Q: The target is a YncE family protein from Streptomyces, possibly a single domain of it: MTPDGRRLYVTDQLGTVSVVDTATGKVTGGPIPVGWHPKDVAVSPDGRRAYVTGEGSDSLSVIDTSTNKVTDTIYVHQPTRIALTPDGRHAWITQFWGGLVWVIDF

The starting design is a 94-residue minibinder: SNLYPYLVEDENGNITEGLLEIPDEAEELEEEFEMKIRKKRHKAYLEVKKEVTGGKQPTSKKDRKKVEKKLNKKMAKVYKKEIKKFKKEIKKLQ

Where do they meet?

A: The binder's first two strands touch the target's Trp36 and His37. Its first helix lies against target Phe96, Trp97, His77, Gln78 and the acidic Glu55 and Asp58. A binder loop and the second helix cover target Tyr75 and Trp102. All structures and outcomes here are model predictions, so experiments might show something different.

Q: Take a binder variant with asparagine in place of both Pro5 and Glu17, and aspartate in place of Glu34. Is predicted binding increased, decreased or unchanged?

A: Greatly decreased, so the starting design remains the current lead. Pro5 and Glu17 both rest on target Trp36, Glu17 also hydrogen-bonding to it, while Glu34 only grazes target His37. The variant cannot be placed reliably, and the mutations' effects are inseparable.

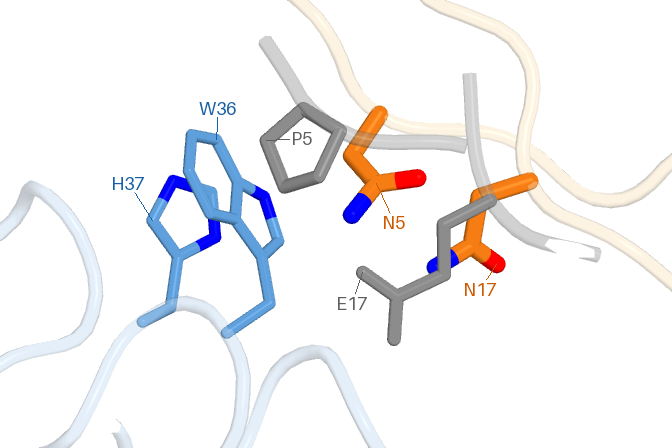
Asparagine in place of Pro5 and Glu17 near target Trp36 and His37, with old side chains gray, new ones orange and target residues blue. In every panel, a dashed line is a polar contact in that particular model; only those that persist from model to model count as bonds in the text.

Q: Tighter or looser with just glutamate in place of Pro5?

A: Looser, by prediction, with no dependable binding position. Proline's compact ring lies against target Trp36 and restrains the binder's backbone, and glutamate probably reproduces neither role.

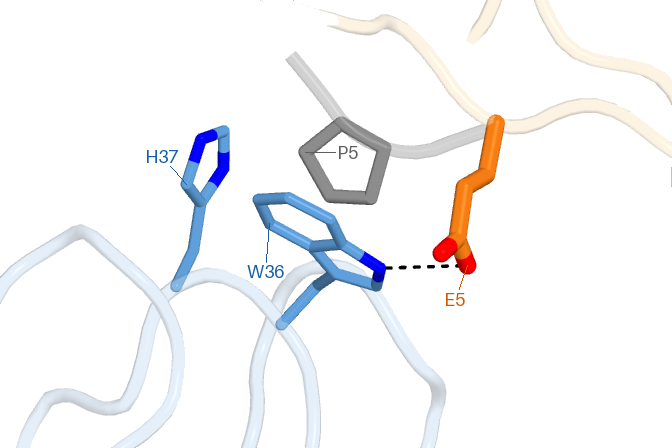
Glutamate in place of Pro5, with target Trp36 and His37.

Q: What happens with tyrosine in place of Glu17?

A: Predicted binding gets much weaker, and the placement becomes uncertain. Glutamate both touches and hydrogen-bonds to target Trp36. A rigid ring may fit there less well than a flexible, polar chain.

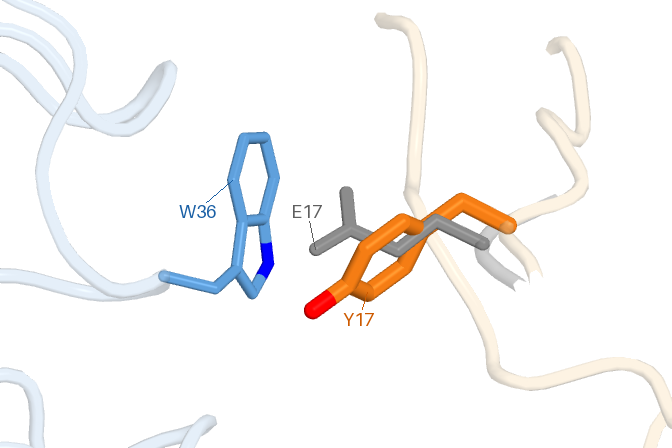
Tyrosine in place of Glu17, with target Trp36.

Q: How would you classify aspartate in place of Glu34, asparagine in place of Arg41 and phenylalanine in place of Tyr45?

A: Predicted binding is decreased. Arg41 forms salt bridges with target Glu55 and Asp58 and hydrogen-bonds to the backbone of Glu55 and Gly56, whereas asparagine manages only a hydrogen bond to Asp58. Phe45 keeps target His77 but trades Tyr75 for Trp102, and Asp34 makes no lasting contact. The lost salt bridges are a plausible cause, though not an isolated one.

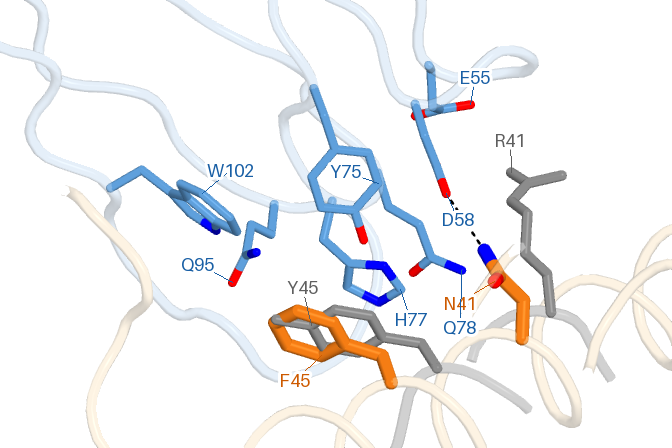
Asparagine in place of Arg41 and phenylalanine in place of Tyr45, with target residues including Glu55, Asp58, Tyr75 and His77.

Q: Tighter or looser with isoleucine in place of Arg41, glutamine in place of Tyr45 and alanine in place of Val67?

A: Far looser in the prediction, with no settled arrangement. The mutations remove the charge facing target Glu55 and Asp58 and shrink side chains that cover target Tyr75. Any of them could contribute.

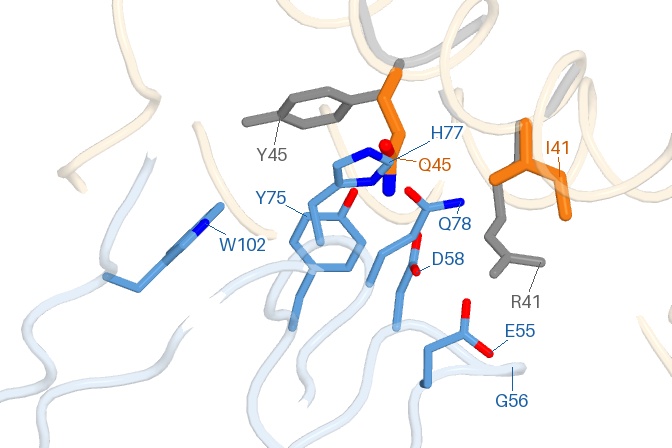
Isoleucine in place of Arg41 and glutamine in place of Tyr45, overlaid on the lead's pose with target Glu55, Asp58, Tyr75 and His77.

Q: What if we go with tyrosine in place of Arg38?

A: Binding is expected to weaken. Tyrosine keeps the backbone hydrogen bond to target Gln78 and lies against Phe96 and Trp97, but the salt bridge to Glu55 becomes a hydrogen bond. The binder's strands also lose packing on target Trp36 and His37. Arginine apparently suits this spot despite the like charge of target Lys39 nearby.

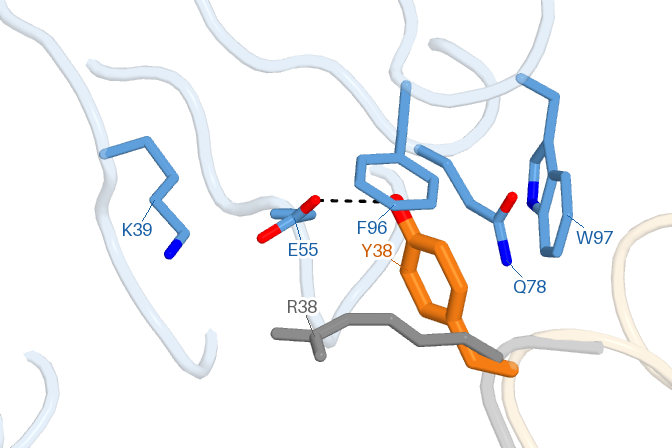
Tyrosine in place of Arg38, with target Lys39, Glu55, Gln78, Phe96 and Trp97.

Q: Classify glutamate in place of Arg41, methionine in place of His42 and tyrosine in place of Gln57.

A: Predicted binding is sharply decreased, and the complex is poorly defined. Glutamate would bring negative charge to target Glu55 and Asp58, and methionine gives up His42's hydrogen bond to target His77. Gln57 touches target Trp102, but its replacement cannot be judged in this company.

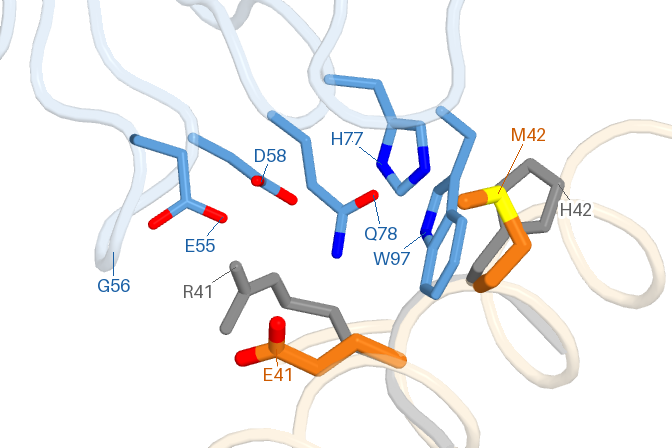
Glutamate in place of Arg41 and methionine in place of His42, overlaid on the lead's pose with target Glu55, Asp58, His77 and Trp97.

Q: Tighter or looser with phenylalanine in place of the binder's Lys39, and lysine in place of both His42 and Val67?

A: Much looser, as modelled, with no trustworthy placement. In the current lead, Lys39 and His42 lie against target Trp97, and Val67 against target Tyr75. Disturbing both aromatic patches together may be too much.

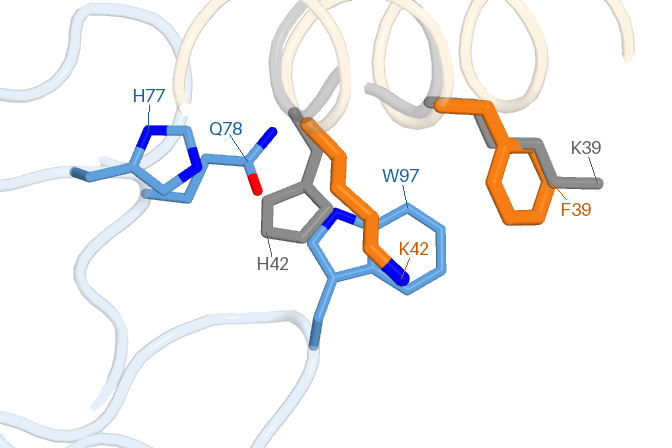
Phenylalanine in place of binder Lys39 and lysine in place of His42, overlaid on the lead's pose with target His77, Gln78 and Trp97.

Q: What happens with lysine in place of Glu17, proline in place of Val67 and valine in place of Glu68?

A: Predicted binding gets weaker. Lys17 still touches target Trp36, but hydrogen-bonds to the backbone of target Leu14 instead. Val68 stays on target Tyr75, while Pro67 loses it. Proline may also distort the helix, though the cause is not isolated.

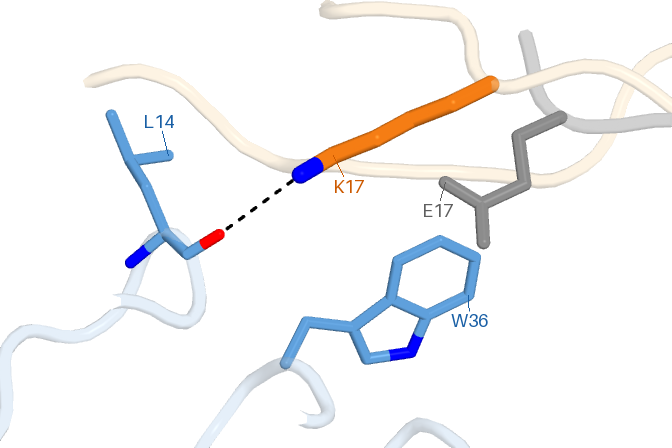
Lysine in place of Glu17, with target Leu14 and Trp36.

Q: Increased, decreased or unchanged with phenylalanine in place of both Pro5 and Tyr45?

A: Decreased in the prediction, leaving the binding position unclear. Position 45, against target Tyr75 and His77, loses only a hydroxyl, while position 5 puts a much larger ring by target Trp36. Since replacing Pro5 alone is also unfavorable, it is the likelier cause.

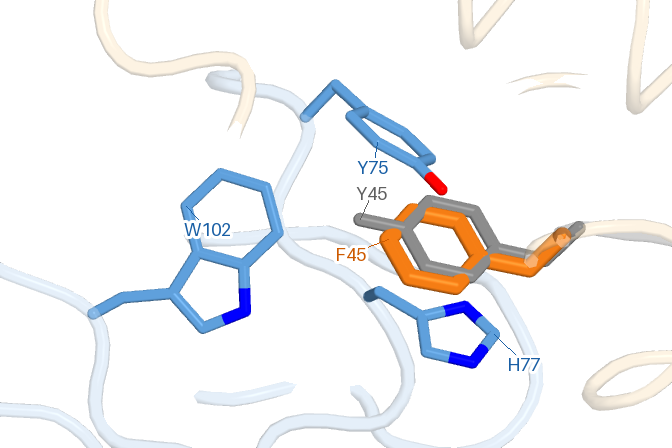
Phenylalanine in place of Tyr45, with target Tyr75, His77 and Trp102.

Q: Tighter or looser with only isoleucine in place of Arg41?

A: Far looser, by prediction. This mutation alone leaves the binder without a reliable position. Isoleucine can form neither salt bridges nor side-chain hydrogen bonds, so the acidic patch at target Glu55 and Asp58 presumably goes unpartnered.

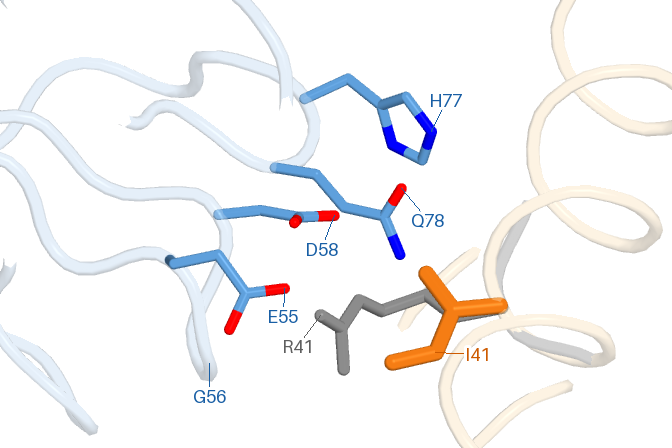
Isoleucine in place of Arg41, overlaid on the lead's pose with target Glu55, Gly56, Asp58, His77 and Gln78.

Q: What about alanine in place of Arg41, asparagine in place of Gln57 and aspartate in place of Glu68?

A: Modelled binding gets much weaker, and no convincing complex emerges. Each side chain is shorter, with less reach toward the target's acidic patch, Trp102 and Tyr75 respectively. Losing Arg41 could be enough to explain it.

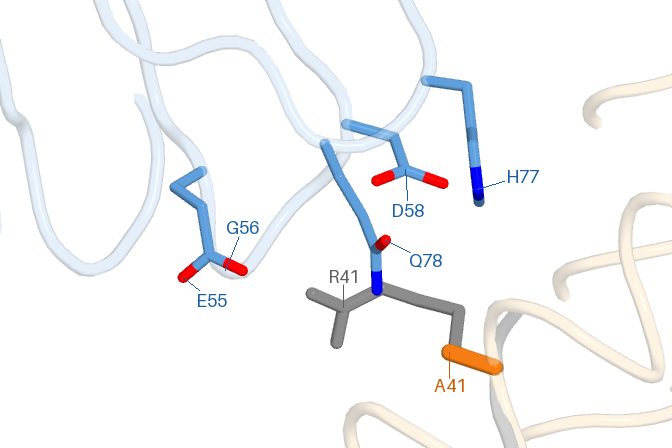
Alanine in place of Arg41, overlaid on the lead's pose with target Glu55, Gly56, Asp58, His77 and Gln78.

Q: Classify isoleucine in place of Leu7 with methionine in place of Arg41.

A: Predicted binding is greatly decreased, and the fit is again unresolved. Methionine has much of arginine's length but no charge, suggesting that reach alone is insufficient. Reshaping Leu7, which rests on target Trp36, may also matter.

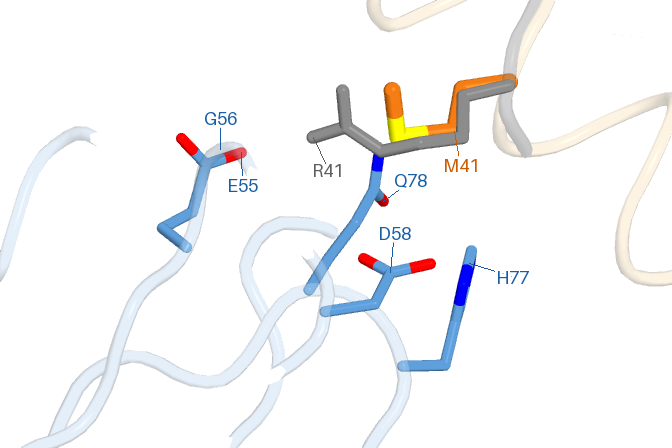
Methionine in place of Arg41, overlaid on the lead's pose with target Glu55, Gly56, Asp58, His77 and Gln78.

Q: Tighter or looser with threonine in place of Tyr4 and glutamate in place of the binder's Lys39?

A: Tighter, by prediction, and this becomes the current lead. Thr4 only brushes target His37, where tyrosine lay against it. Glu39 rests on target Trp97 as lysine did, and binder His42 now packs against target His77. These small shifts don't clearly explain the gain.

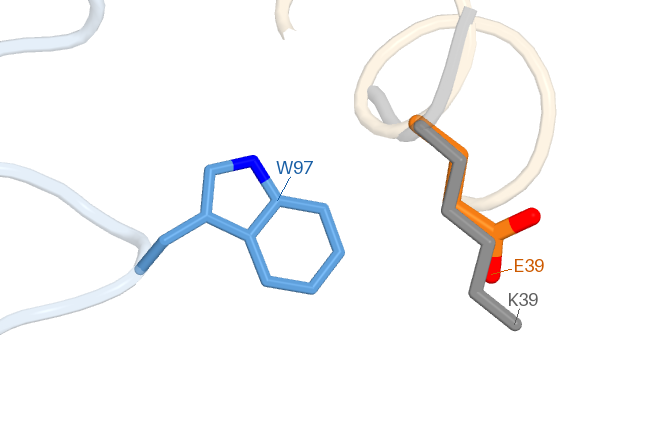
Glutamate in place of binder Lys39, with target Trp97.

Q: What happens if we add glutamate in place of Gln57 and arginine in place of Tyr79?

A: Predicted binding gets weaker, so both are dropped. Position 57 moves from target Trp102 to Val101, and binder Pro58 also leaves Trp102. Tyr79 touches target Trp36 in the current lead, but arginine doesn't hold that contact. Reduced coverage of these tryptophans may be the cost.

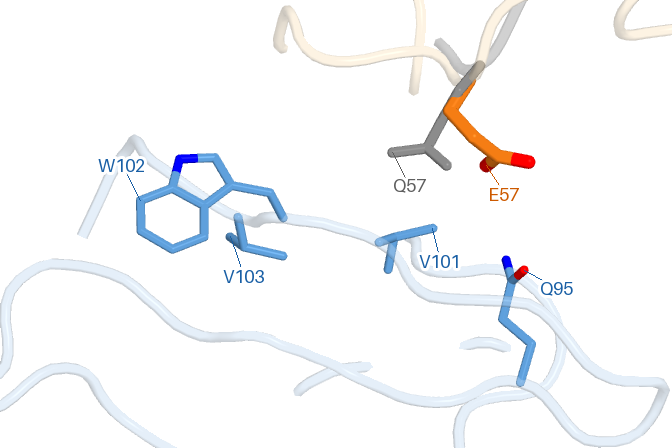
Glutamate in place of Gln57, with target Gln95, Val101, Trp102 and Val103.

Q: Increased, decreased or unchanged with lysine in place of Leu71?

A: Increased in the prediction, making this the current lead, with Thr4 and Glu39 retained. Lysine's carbon chain lies on target Tyr75 as leucine did, and its charged tip adds a salt bridge to target Asp58. That seems to outweigh binder Arg41's lost hydrogen bond to the target's Gly56 backbone.

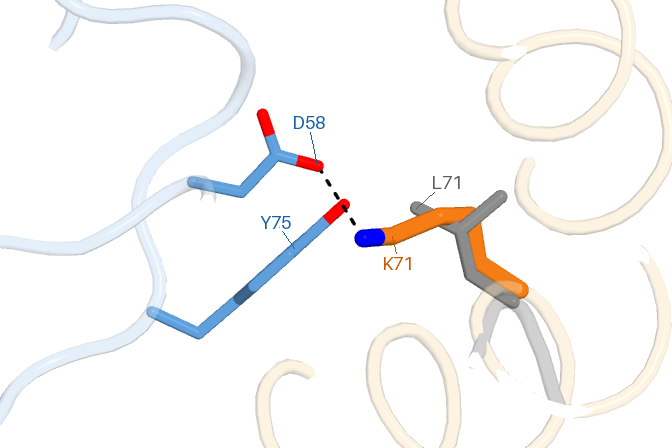
Lysine in place of Leu71, with target Asp58 and Tyr75.

Q: Tighter or looser with valine in place of Ala44, phenylalanine in place of Tyr45 and tyrosine in place of Gln57?

A: Tighter, as modelled, and all three join the current lead. Tyr57 hydrogen-bonds to the backbone of target His77 and touches Val101. Phe45 stays on target Tyr75 and His77, and binder Arg64 gains a salt bridge to target Asp105, while contacts with target Trp102 fall away. Position 44 has no lasting target contact either way. The new polar links may help, but no single mutation can be credited.

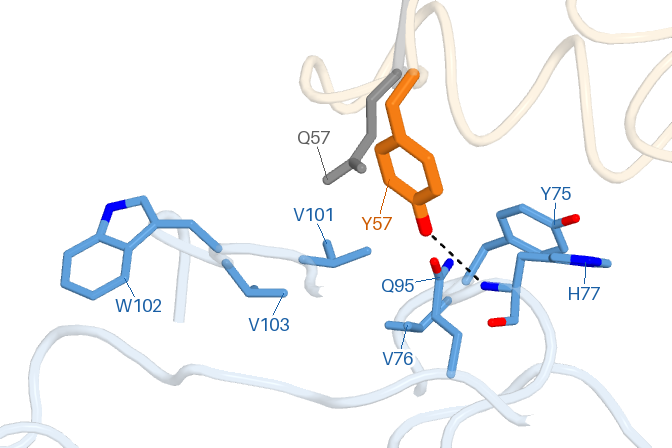
Tyrosine in place of Gln57, with target residues including Tyr75, His77, Val101 and Trp102.

Q: What happens with phenylalanine in place of Arg38 and glycine in place of Glu39?

A: Predicted binding gets much weaker. Phe38 lies against target Phe96 and Trp97 but cannot form the salt bridge to Glu55. Glycine hardly reaches Trp97 and may loosen the helix. Binder Leu7 and Glu17 also lose their packing on target Trp36, as with tyrosine at position 38.

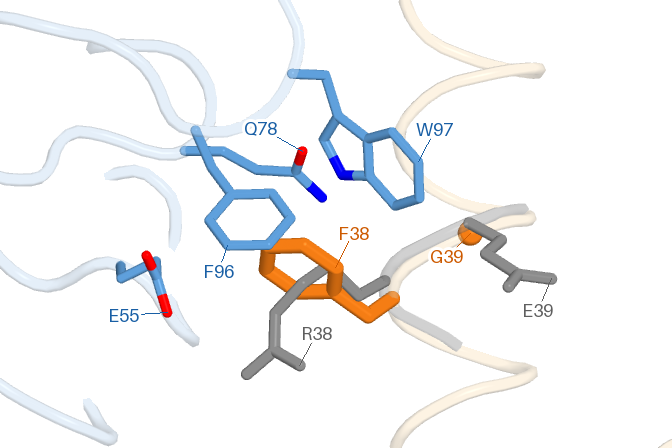
Phenylalanine in place of Arg38 and glycine in place of Glu39, with target Glu55, Gln78, Phe96 and Trp97.

Q: Classify glutamine in place of both Glu34 and Phe45, with phenylalanine in place of Arg38.

A: Predicted binding is greatly decreased, with no reliable placement. The mutations remove Arg38's charge beside target Glu55 and the ring covering target Tyr75 and His77. They also alter Glu34, which hydrogen-bonds to target His37 in the current lead. Their shares are unknown.

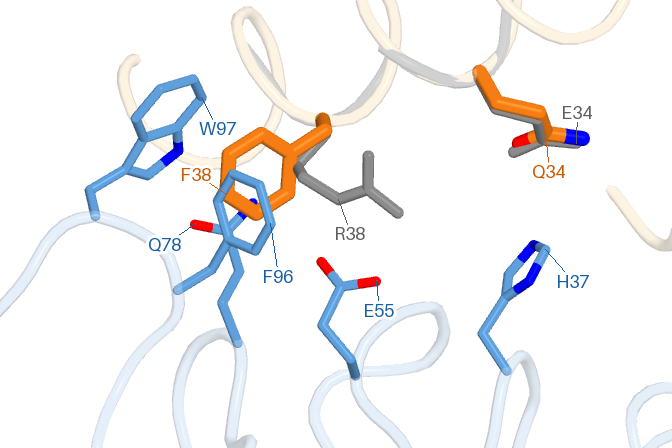
Phenylalanine in place of Arg38 and glutamine in place of Glu34, overlaid on the lead's pose with target His37, Glu55, Gln78, Phe96 and Trp97.

Q: Which design is best overall?

A: The one carrying Thr4, Glu39, Val44, Phe45, Tyr57 and Lys71. It is predicted to bind far better than the start, with a confidently modelled interface: SNLTPYLVEDENGNITEGLLEIPDEAEELEEEFEMKIREKRHKVFLEVKKEVTGGKYPTSKKDRKKVEKKKNKKMAKVYKKEIKKFKKEIKKLQ

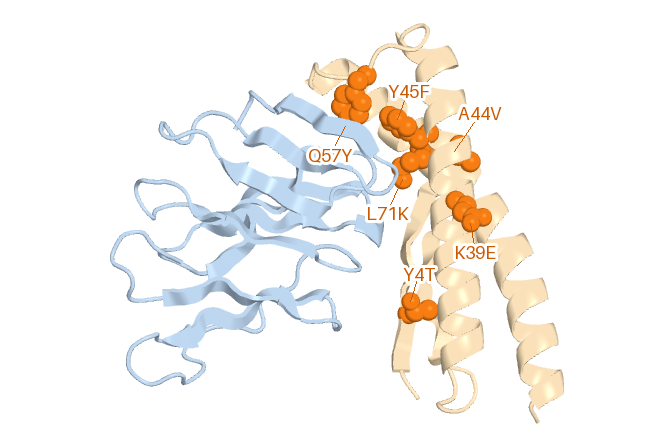
The final complex, with the target pale blue, the binder pale orange and side chains that differ from the start as orange spheres.

Q: What does this target want from a binder?

A: The predictions favor long, positively charged side chains facing target Glu55 and Asp58: Arg41, Arg38 and Lys71. They also favor covering the target's aromatic residues, with binder Pro5, Leu7 and Glu17 on Trp36, Met35, Glu39 and His42 on Trp97, and Phe45, Val67 and Glu68 on Tyr75. Binder His42 and Tyr57 hydrogen-bond to target His77, and Arg64 pairs with target Asp105, though their separate contributions are untested.

The predictions argue against neutral or acidic replacements for Arg41, aromatic rings at positions 17 and 38, and replacing Pro5. The clearest modelled gain from a single mutation comes from a side chain that keeps its aromatic contact while reaching a neighboring acid.